A tryptophan just ahead of the active-site cysteines is the landmark of this binding site. It belongs to a thioredoxin from Thermoprotei, and the binder is a nanobody (VHH).

Target sequence: MPSGVVQLTEANFDEYLGKYPLVIVDFWAEWCMPCKVYAPLFEELAKRYSGRAVFAKVNVDENPSIARRYSIMSIPTTIVFYKGREYERLIGLSPMNMMRLRNIIENLS

Starting binder sequence: EVQLVESGGGLVQTGDSLRLSCAASGSISDLLYMAWFRQAPGKQRELVARVGNDGSTDYADFAKVRFTISRDTAKQTVYLQMSSLRPEDTAVYYCAVSLRDQSYWGQGTQVTVSS

Predicted structure:
């Protein structure tokens, strides 16, 4: 199981969703200031739940086809993929979303 | 939820000017900045200019001389005045709004500059 936050692209996105039962994806872009605030919090979760979930990020500017496939309309957006399917999405940076994400990981891992 | 509608694009000739507009609707709280991005065919989206809530501006190098970003706070609208347009400015221009908790972008408006 990969450690830390894995960068996913169009080349490996489907591979990861097929290989790992719980994949949590941060959709972001360099110009997005709240994404930059979120990134270290997401990395802390990746450390906390190492071995229980795969944490990944997708740059929406570099991977527009992935962003379109999941209808990413704002960022940061976190999508939880469970057994290759979208389980839940959390839109924006908020303490409520962080609490919800922790609860999802605890329940599914 | 914020919706962004770009307008003002079109077909123009080298040397022409265009003014792009982007109206934001919906609830805006804790605005960080409004911005313009562009994406030419086969290229990545790139920043053109942004204007902060405090009125500060930031421009890409290619835009510093020829383009001006401004906003009308009362109308929740951001503008991009483009001057001395060149064929390499041909792209879809996207409006973006960044709030404290999330950023949004619009569907884009096409700008095409012919010789």
């Amino acid at each position: 199981m990969p450690s830390g936050v894995v960068q996913l692209t169009e080349a490996n996105f489907d591979e990861y969703l097929g290989k790992y039962p719980l994949v949590i994806v941060d959709f972001w872009a360099e110009w997005c200031m709240p994404c930059k605030v979120y990134a270290p919090l997401f990395e802390e979760l990746a450390k906390r739940y190492s071995g229980r979930a795969v944490f990944a990020k997708v740059n929406v500017d570099e991977n527009p086809s992935i962003a379109r496939r999941y209808s990413i309309m704002s960022i940061p957006t976190t999508i939880v993929f469970y057994k290759g399917r979208e389980y839940e999405r959390l839109i924006g940076l908020s303490p409520m979303n962080m609490m919800r994400l922790r609860n999802i990981i605890e329940n599914l891992s | 939820e914020v919706q962004l509608v770009e307008s003002g694009g079109g077909l123009v000739q080298t040397g022409d000017s265009l003014r792009l507009s982007c109206a934001a609707s919906g609830s805006i709280s804790d605005l960080l900045y409004m911005a313009w991005f562009r994406q030419a065919p086969g290229k990545q989206r790139e920043l053109v200019a942004r204007v902060g809530n405090d009125g500060s501006t930031d421009y890409a190098d290619f835009a510093k001389v020829r383009f001006t970003i401004s906003r009308d706070t009362a109308k929740q609208t951001v503008y991009l005045q483009m001057s001395s347009l060149r064929p390499e400015d041909t792209a879809v221009y996207y409006c973006a709004v960044s709030l404290r908790d999330q950023s949004y972008w619009g569907q884009g408006t096409q700008v095409t500059v012919s010789s």

Numbering runs sequentially along each chain, not by an antibody scheme. All structures here are computed, and every effect on binding is a prediction drawn from them, not a measurement.

At the start, binder F37, A96, S103 and W105 gather around that tryptophan, target W31, while CDR3 forms backbone hydrogen bonds with target I75 and L93. Each design is made from, and compared with, the best so far, called the working design.

The first design combines R100→W and Q102→M in CDR3. R100 grazes target P34 and L93, while Q102 hydrogen-bonds to target S74 and rests against G92. The predicted binding verdict is much worse, and the starting design stays. The variant has no reliable placement on the target. Losing a charge and a hydrogen-bonding amide may both matter, but their effects cannot be separated.

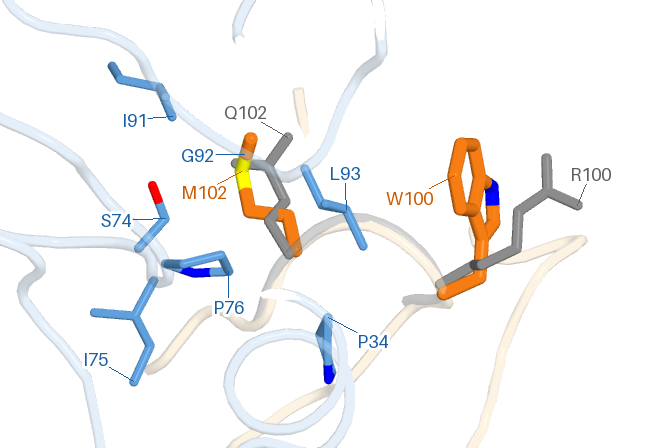
R100→W and Q102→M near target P34, S74 and L93, with old side chains gray, new ones orange and target residues blue. These views use one predicted model apiece and draw its polar contacts as dashes; only those that persist from model to model count as bonds in the text.

Next come A96→G and S103→V in CDR3. Both original residues touch target W31, and S103 also meets C32 and bonds to I75 backbone to backbone. The predicted outcome is essentially no change in affinity, so neither is kept. G96 loses its contact, while V103 keeps the serine's contacts and adds target P34. Gains and losses may cancel.

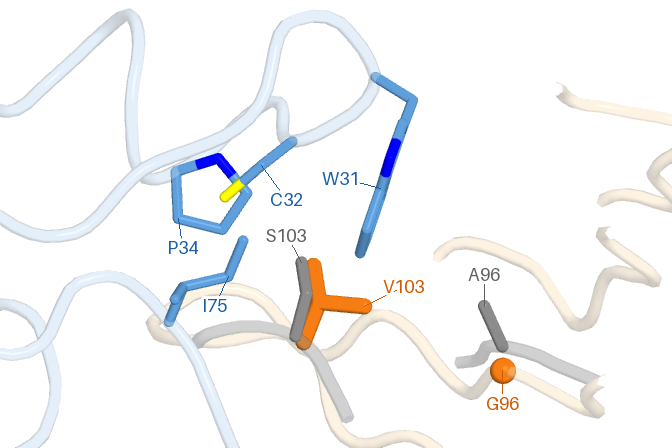
A96→G and S103→V with target W31, C32, P34 and I75.

Y104→P replaces a CDR3 tyrosine that lies against target S74. The variant shows greatly improved predicted binding and becomes the working design. Proline only brushes target M73 and S74, but neighboring binder W105 gains a backbone hydrogen bond with M73, and binder Q44 reaches target E62. Proline restricts its own backbone, so it probably favors a loop shape that fits this surface.

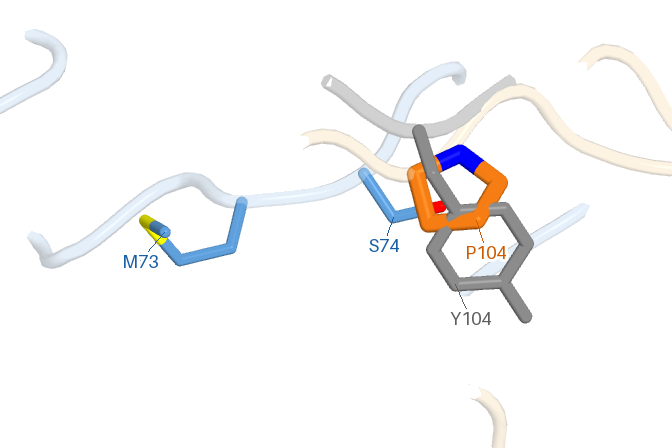
Y104→P beside target M73 and S74.

S103→L and P104→I change the serine on target W31 and I75 and the proline near M73 and S74. The computed outcome is a large loss of binding, and both are dropped. L103 keeps the serine's contacts and I104 presses on S74, but binder Q44 leaves target E62. Losing proline's restraint is a plausible cause, though leucine may contribute.

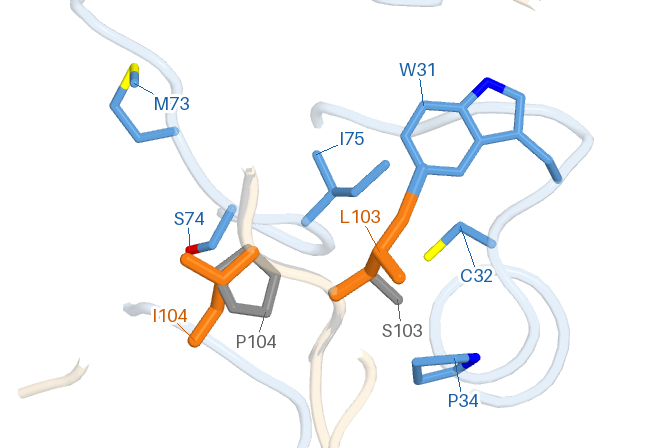
S103→L and P104→I with target W31, S74 and I75.

D101→S and Q102→F alter CDR3 residues that hydrogen-bond to the target L93 backbone and to S74, respectively. The pair leaves the predicted hold looser than that of the working design. S101 preserves the backbone bond, which needs no particular side chain. F102 only skims the target, and its inability to hydrogen-bond to S74 may explain part of the loss.

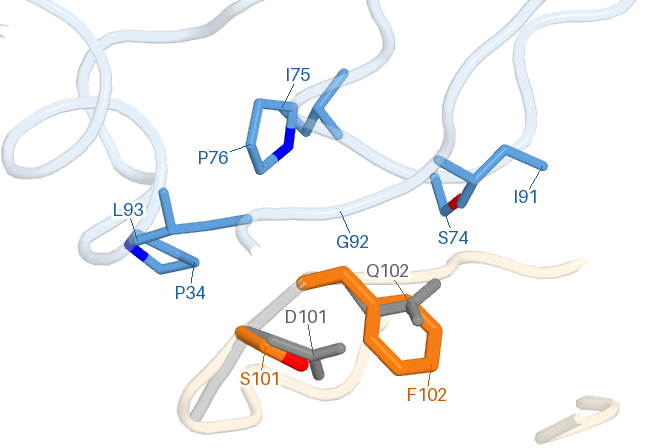
D101→S and Q102→F with target S74, G92 and L93.

R100→V and Q102→N replace the arginine grazing target P34 and the glutamine bonded to S74. Introduce them and what follows is a steep predicted decline in binding, with no trustworthy docking position. Asparagine retains an amide, so that group alone is evidently not enough to sustain this variant. The working design stands.

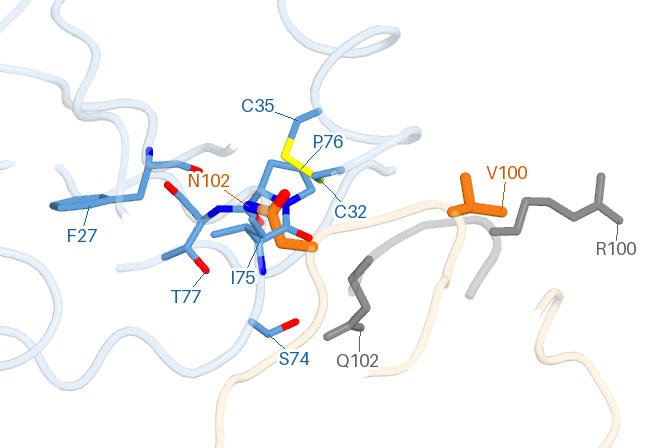
R100→V and Q102→N laid onto the earlier design's pose, with target C32, S74 and I75.

L99→Q makes a CDR3 leucine polar where it just reaches target P34. The predicted verdict is steady, and the substitution is not kept. Glutamine makes the same faint contact, suggesting that little rests on this side chain. A new backbone hydrogen bond between binder R45 and target D61 brings no evident benefit.

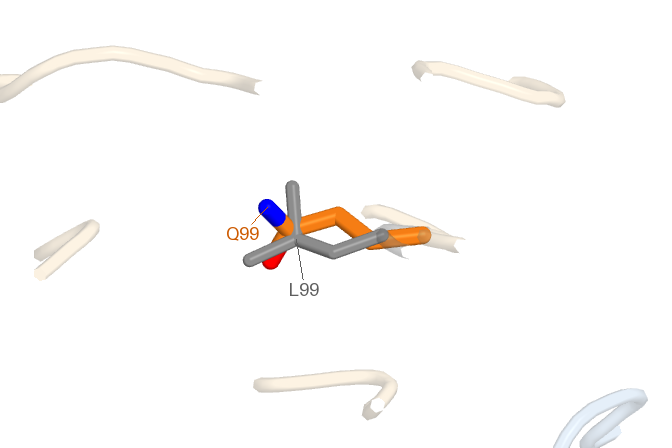
L99→Q, with no target residue close enough to draw.

S103→L, at the serine contacting target W31 and I75, is now paired with P104→D, at the proline near M73 and S74. The predicted outcome is a large loss of affinity, and both are discarded. No dependable complex emerges. Aspartate removes the backbone restraint and puts a charge beside uncharged target residues, but its effect is entangled with leucine's.

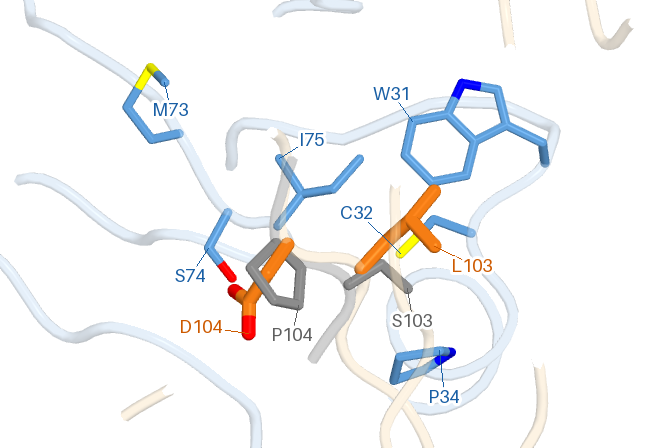
S103→L and P104→D laid onto the earlier design's pose, with target W31, M73 and S74.

Q102→G removes the side chain that hydrogen-bonds to target S74. This variant shows reduced predicted binding and is set aside. Glycine makes only glancing contact with target P34, I75 and P76. As a lone substitution, it shows that the glutamine contributes, probably through its hydrogen bond, although glycine may also loosen the loop.

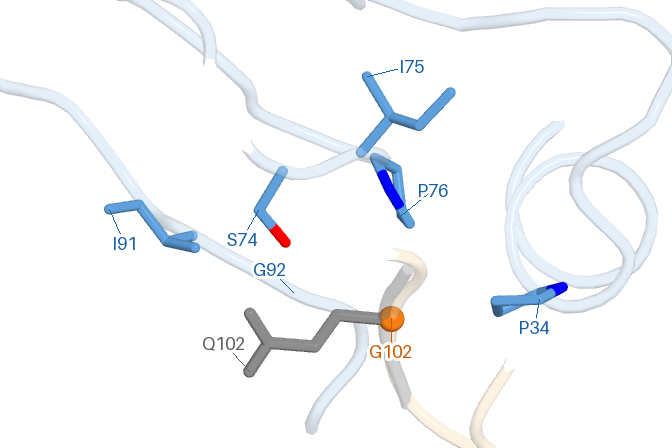
Q102→G with target P34, S74, I75 and P76.

P104→W puts a large aromatic residue in place of the proline that brushes target M73 and S74. The computed outcome is a loss of binding, so proline stays. Tryptophan sits against S74, and binder Q102 regains target G92, much as with the original tyrosine. Backbone shape seems to count for more here than contact area.

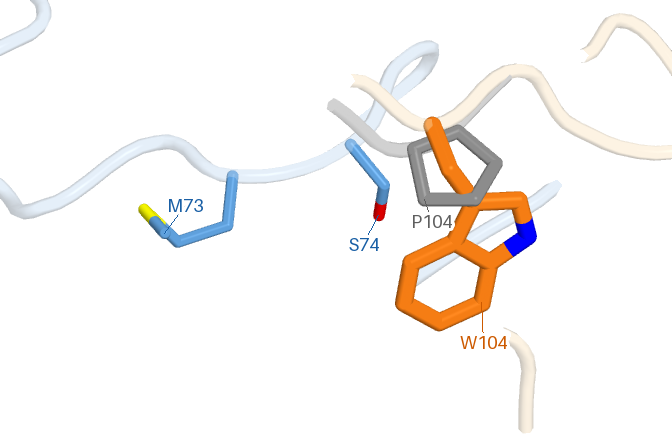
P104→W beside target M73 and S74.

L99→F enlarges the leucine at the fringe of target P34. It leaves the predicted hold about as it was and is not adopted. Phenylalanine touches P34 just as lightly. With polar and aromatic replacements both neutral, this position appears peripheral.

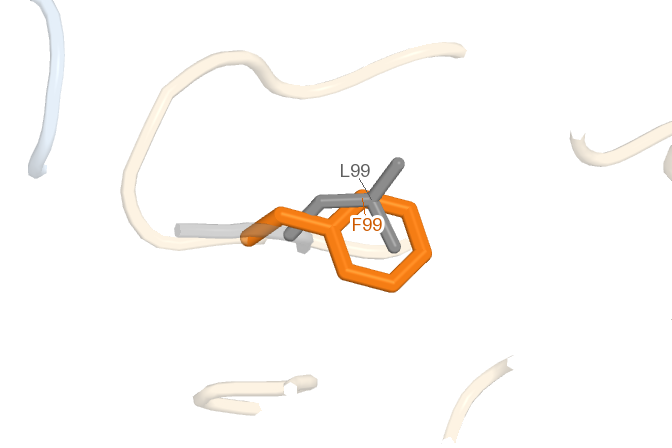
L99→F, with no target residue within drawing range.

D101→Y and P104→I replace the aspartate backbone-bonded to target L93 and the proline near M73 and S74. Make both and the prediction is a decline in binding, so neither is retained. Y101 keeps the backbone bond and adds packing against L93, but I104 makes little contact and binder W105 loses its packing on target S74. The missing proline may outweigh anything tyrosine adds.

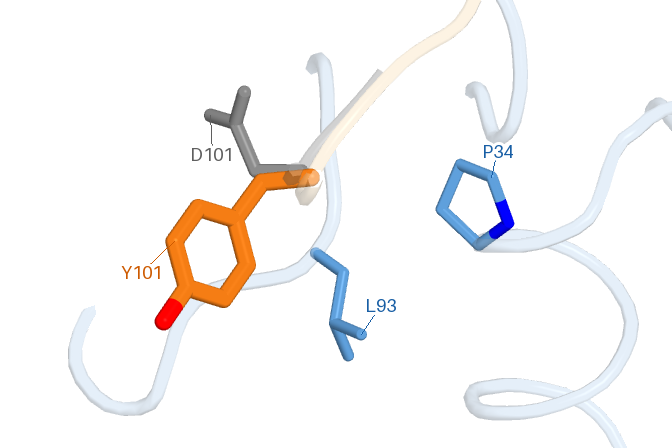
D101→Y with target P34 and L93.

Y33→F in CDR1 comes with S98→D in CDR3. Y33 by now only grazes target W31, and S98 has no consistent target contact. The predicted verdict is improved, and this becomes the working design. F33 settles against W31, while D98 lies against target M33 and hydrogen-bonds to its backbone. Binder R45 also bonds to the target D61 backbone. A nonpolar ring suits tryptophan, and a carboxylate suits the backbone NH groups exposed at the start of a helix, so either substitution could be responsible.

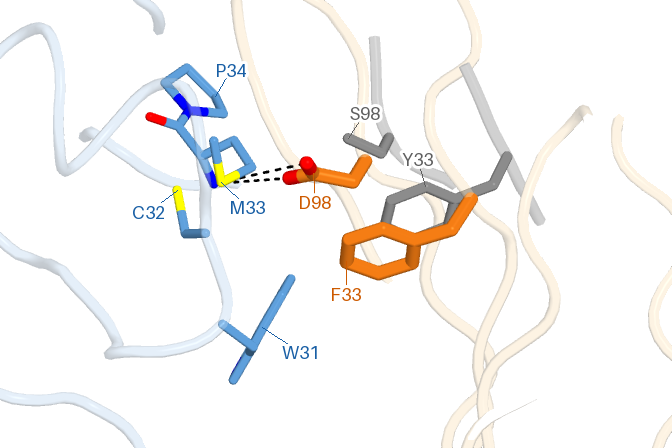
Y33→F and S98→D with target W31, C32, M33 and P34.

L32→N replaces a CDR1 leucine that leans on target M33. The predicted outcome is a gain of affinity, and asparagine joins the working design. N32 has only slight contact with M33, so the contacts do not explain the gain.

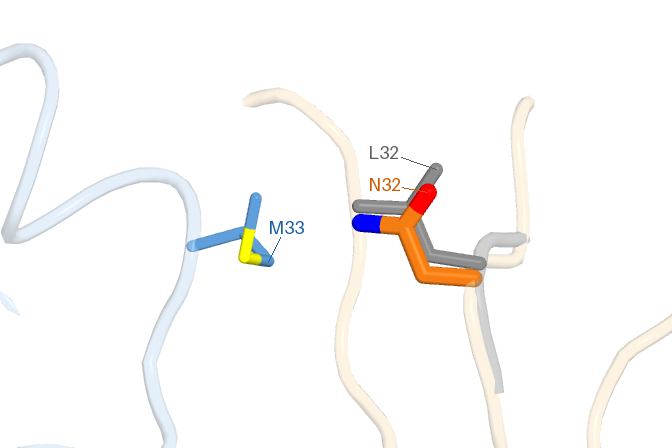
L32→N beside target M33.

D58→K reverses a CDR2 charge that has no stable target contact, and Q102→T shortens the side chain bonded to target S74. The variant shows improved predicted binding, and both are carried forward. K58 stays clear of the target, while T102 keeps the S74 bond. Threonine may make that bond with less flexibility to lose, but the charge reversal could also contribute.

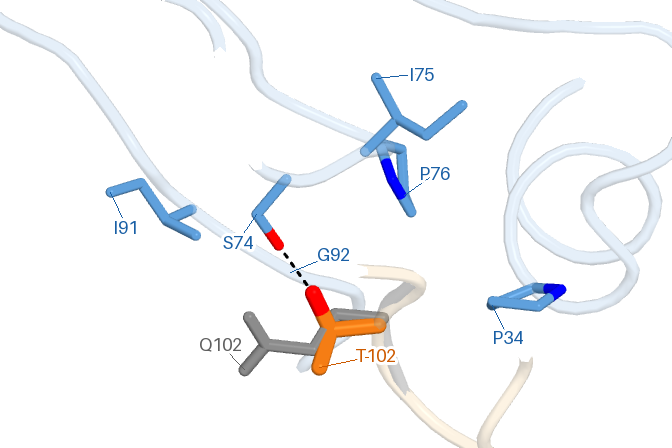
Q102→T with target S74, I75 and P76.

S103→L and P104→T change the serine on target W31, C32 and I75 and the adjacent proline near M73 and S74. The computed outcome is a large loss of binding, and the working design stands. L103 retains the serine's contacts and T104 hydrogen-bonds to S74, yet binder F33 and A96 come off target W31, and binder Q39 off target P64. The altered loop may reseat the whole binder.

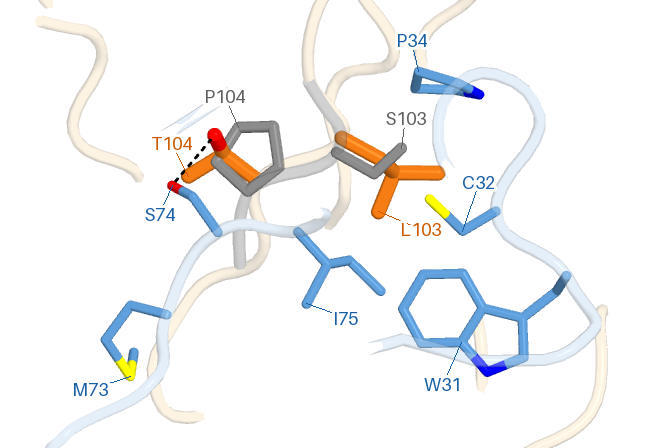
S103→L and P104→T with target W31, C32, S74 and I75.

R100→V replaces the arginine skimming target P34 and L93, and P104→Y restores the original tyrosine near M73 and S74. Together they leave the predicted hold much looser and are rejected. V100 makes the same light contacts, and Y104 rests on S74. The loss fits the earlier preference for proline, though removing the arginine may add to it.

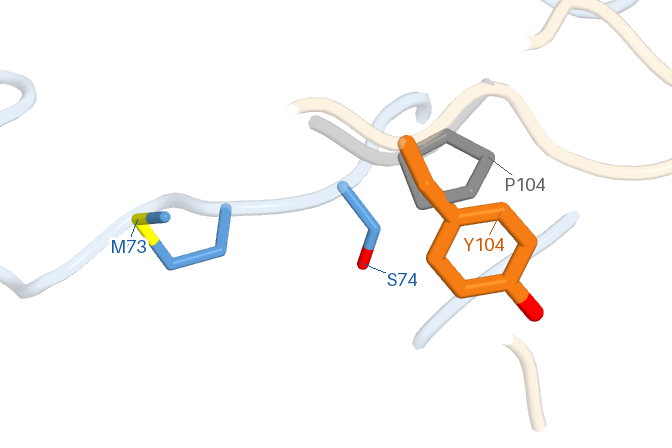
P104→Y beside target M73 and S74.

The best design overall carries L32→N, Y33→F, D58→K, S98→D, Q102→T and Y104→P. It is predicted to bind far better than the start, with a confidently modelled interface.

Final binder sequence: EVQLVESGGGLVQTGDSLRLSCAASGSISDLNFMAWFRQAPGKQRELVARVGNDGSTKYADFAKVRFTISRDTAKQTVYLQMSSLRPEDTAVYYCAVDLRDTSPWGQGTQVTVSS

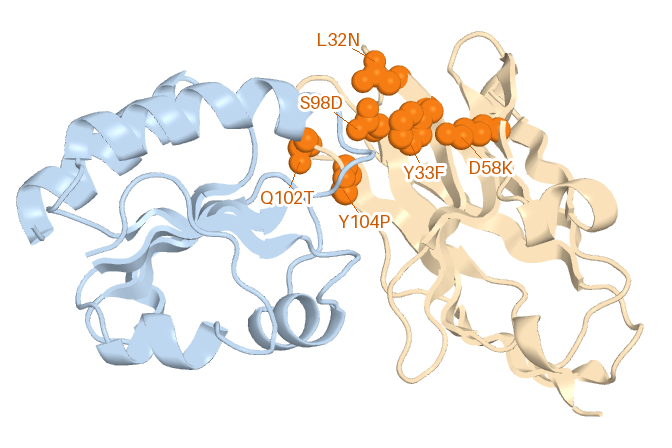
The final complex, with the target pale blue, the binder pale orange and side chains that differ from the start as orange spheres.

The predictions favor a largely nonpolar cradle for target W31, built from binder F33, F37, A96, S103 and W105, with W105 also covering target I72 through I75. Backbone hydrogen bonds join binder 101, 103 and 105 to target L93, I75 and M73, and proline at 104 is the clearest single preference, probably for its shape.

Around that core, the best design has aspartate at 98 facing the target M33 backbone, threonine at 102 bonding to target S74, and asparagine at 32. Its framework contributes too: Q39 meets target P64 and R68, Q44 meets E62, and R45 forms a salt bridge with D61. Position 99 tolerates both polar and aromatic side chains.

The predictions argue against replacing P104 or giving up the hydrogen-bonding side chain at 102. Leucine at 103 and removal of R100 are also best avoided, although each appears only alongside another substitution.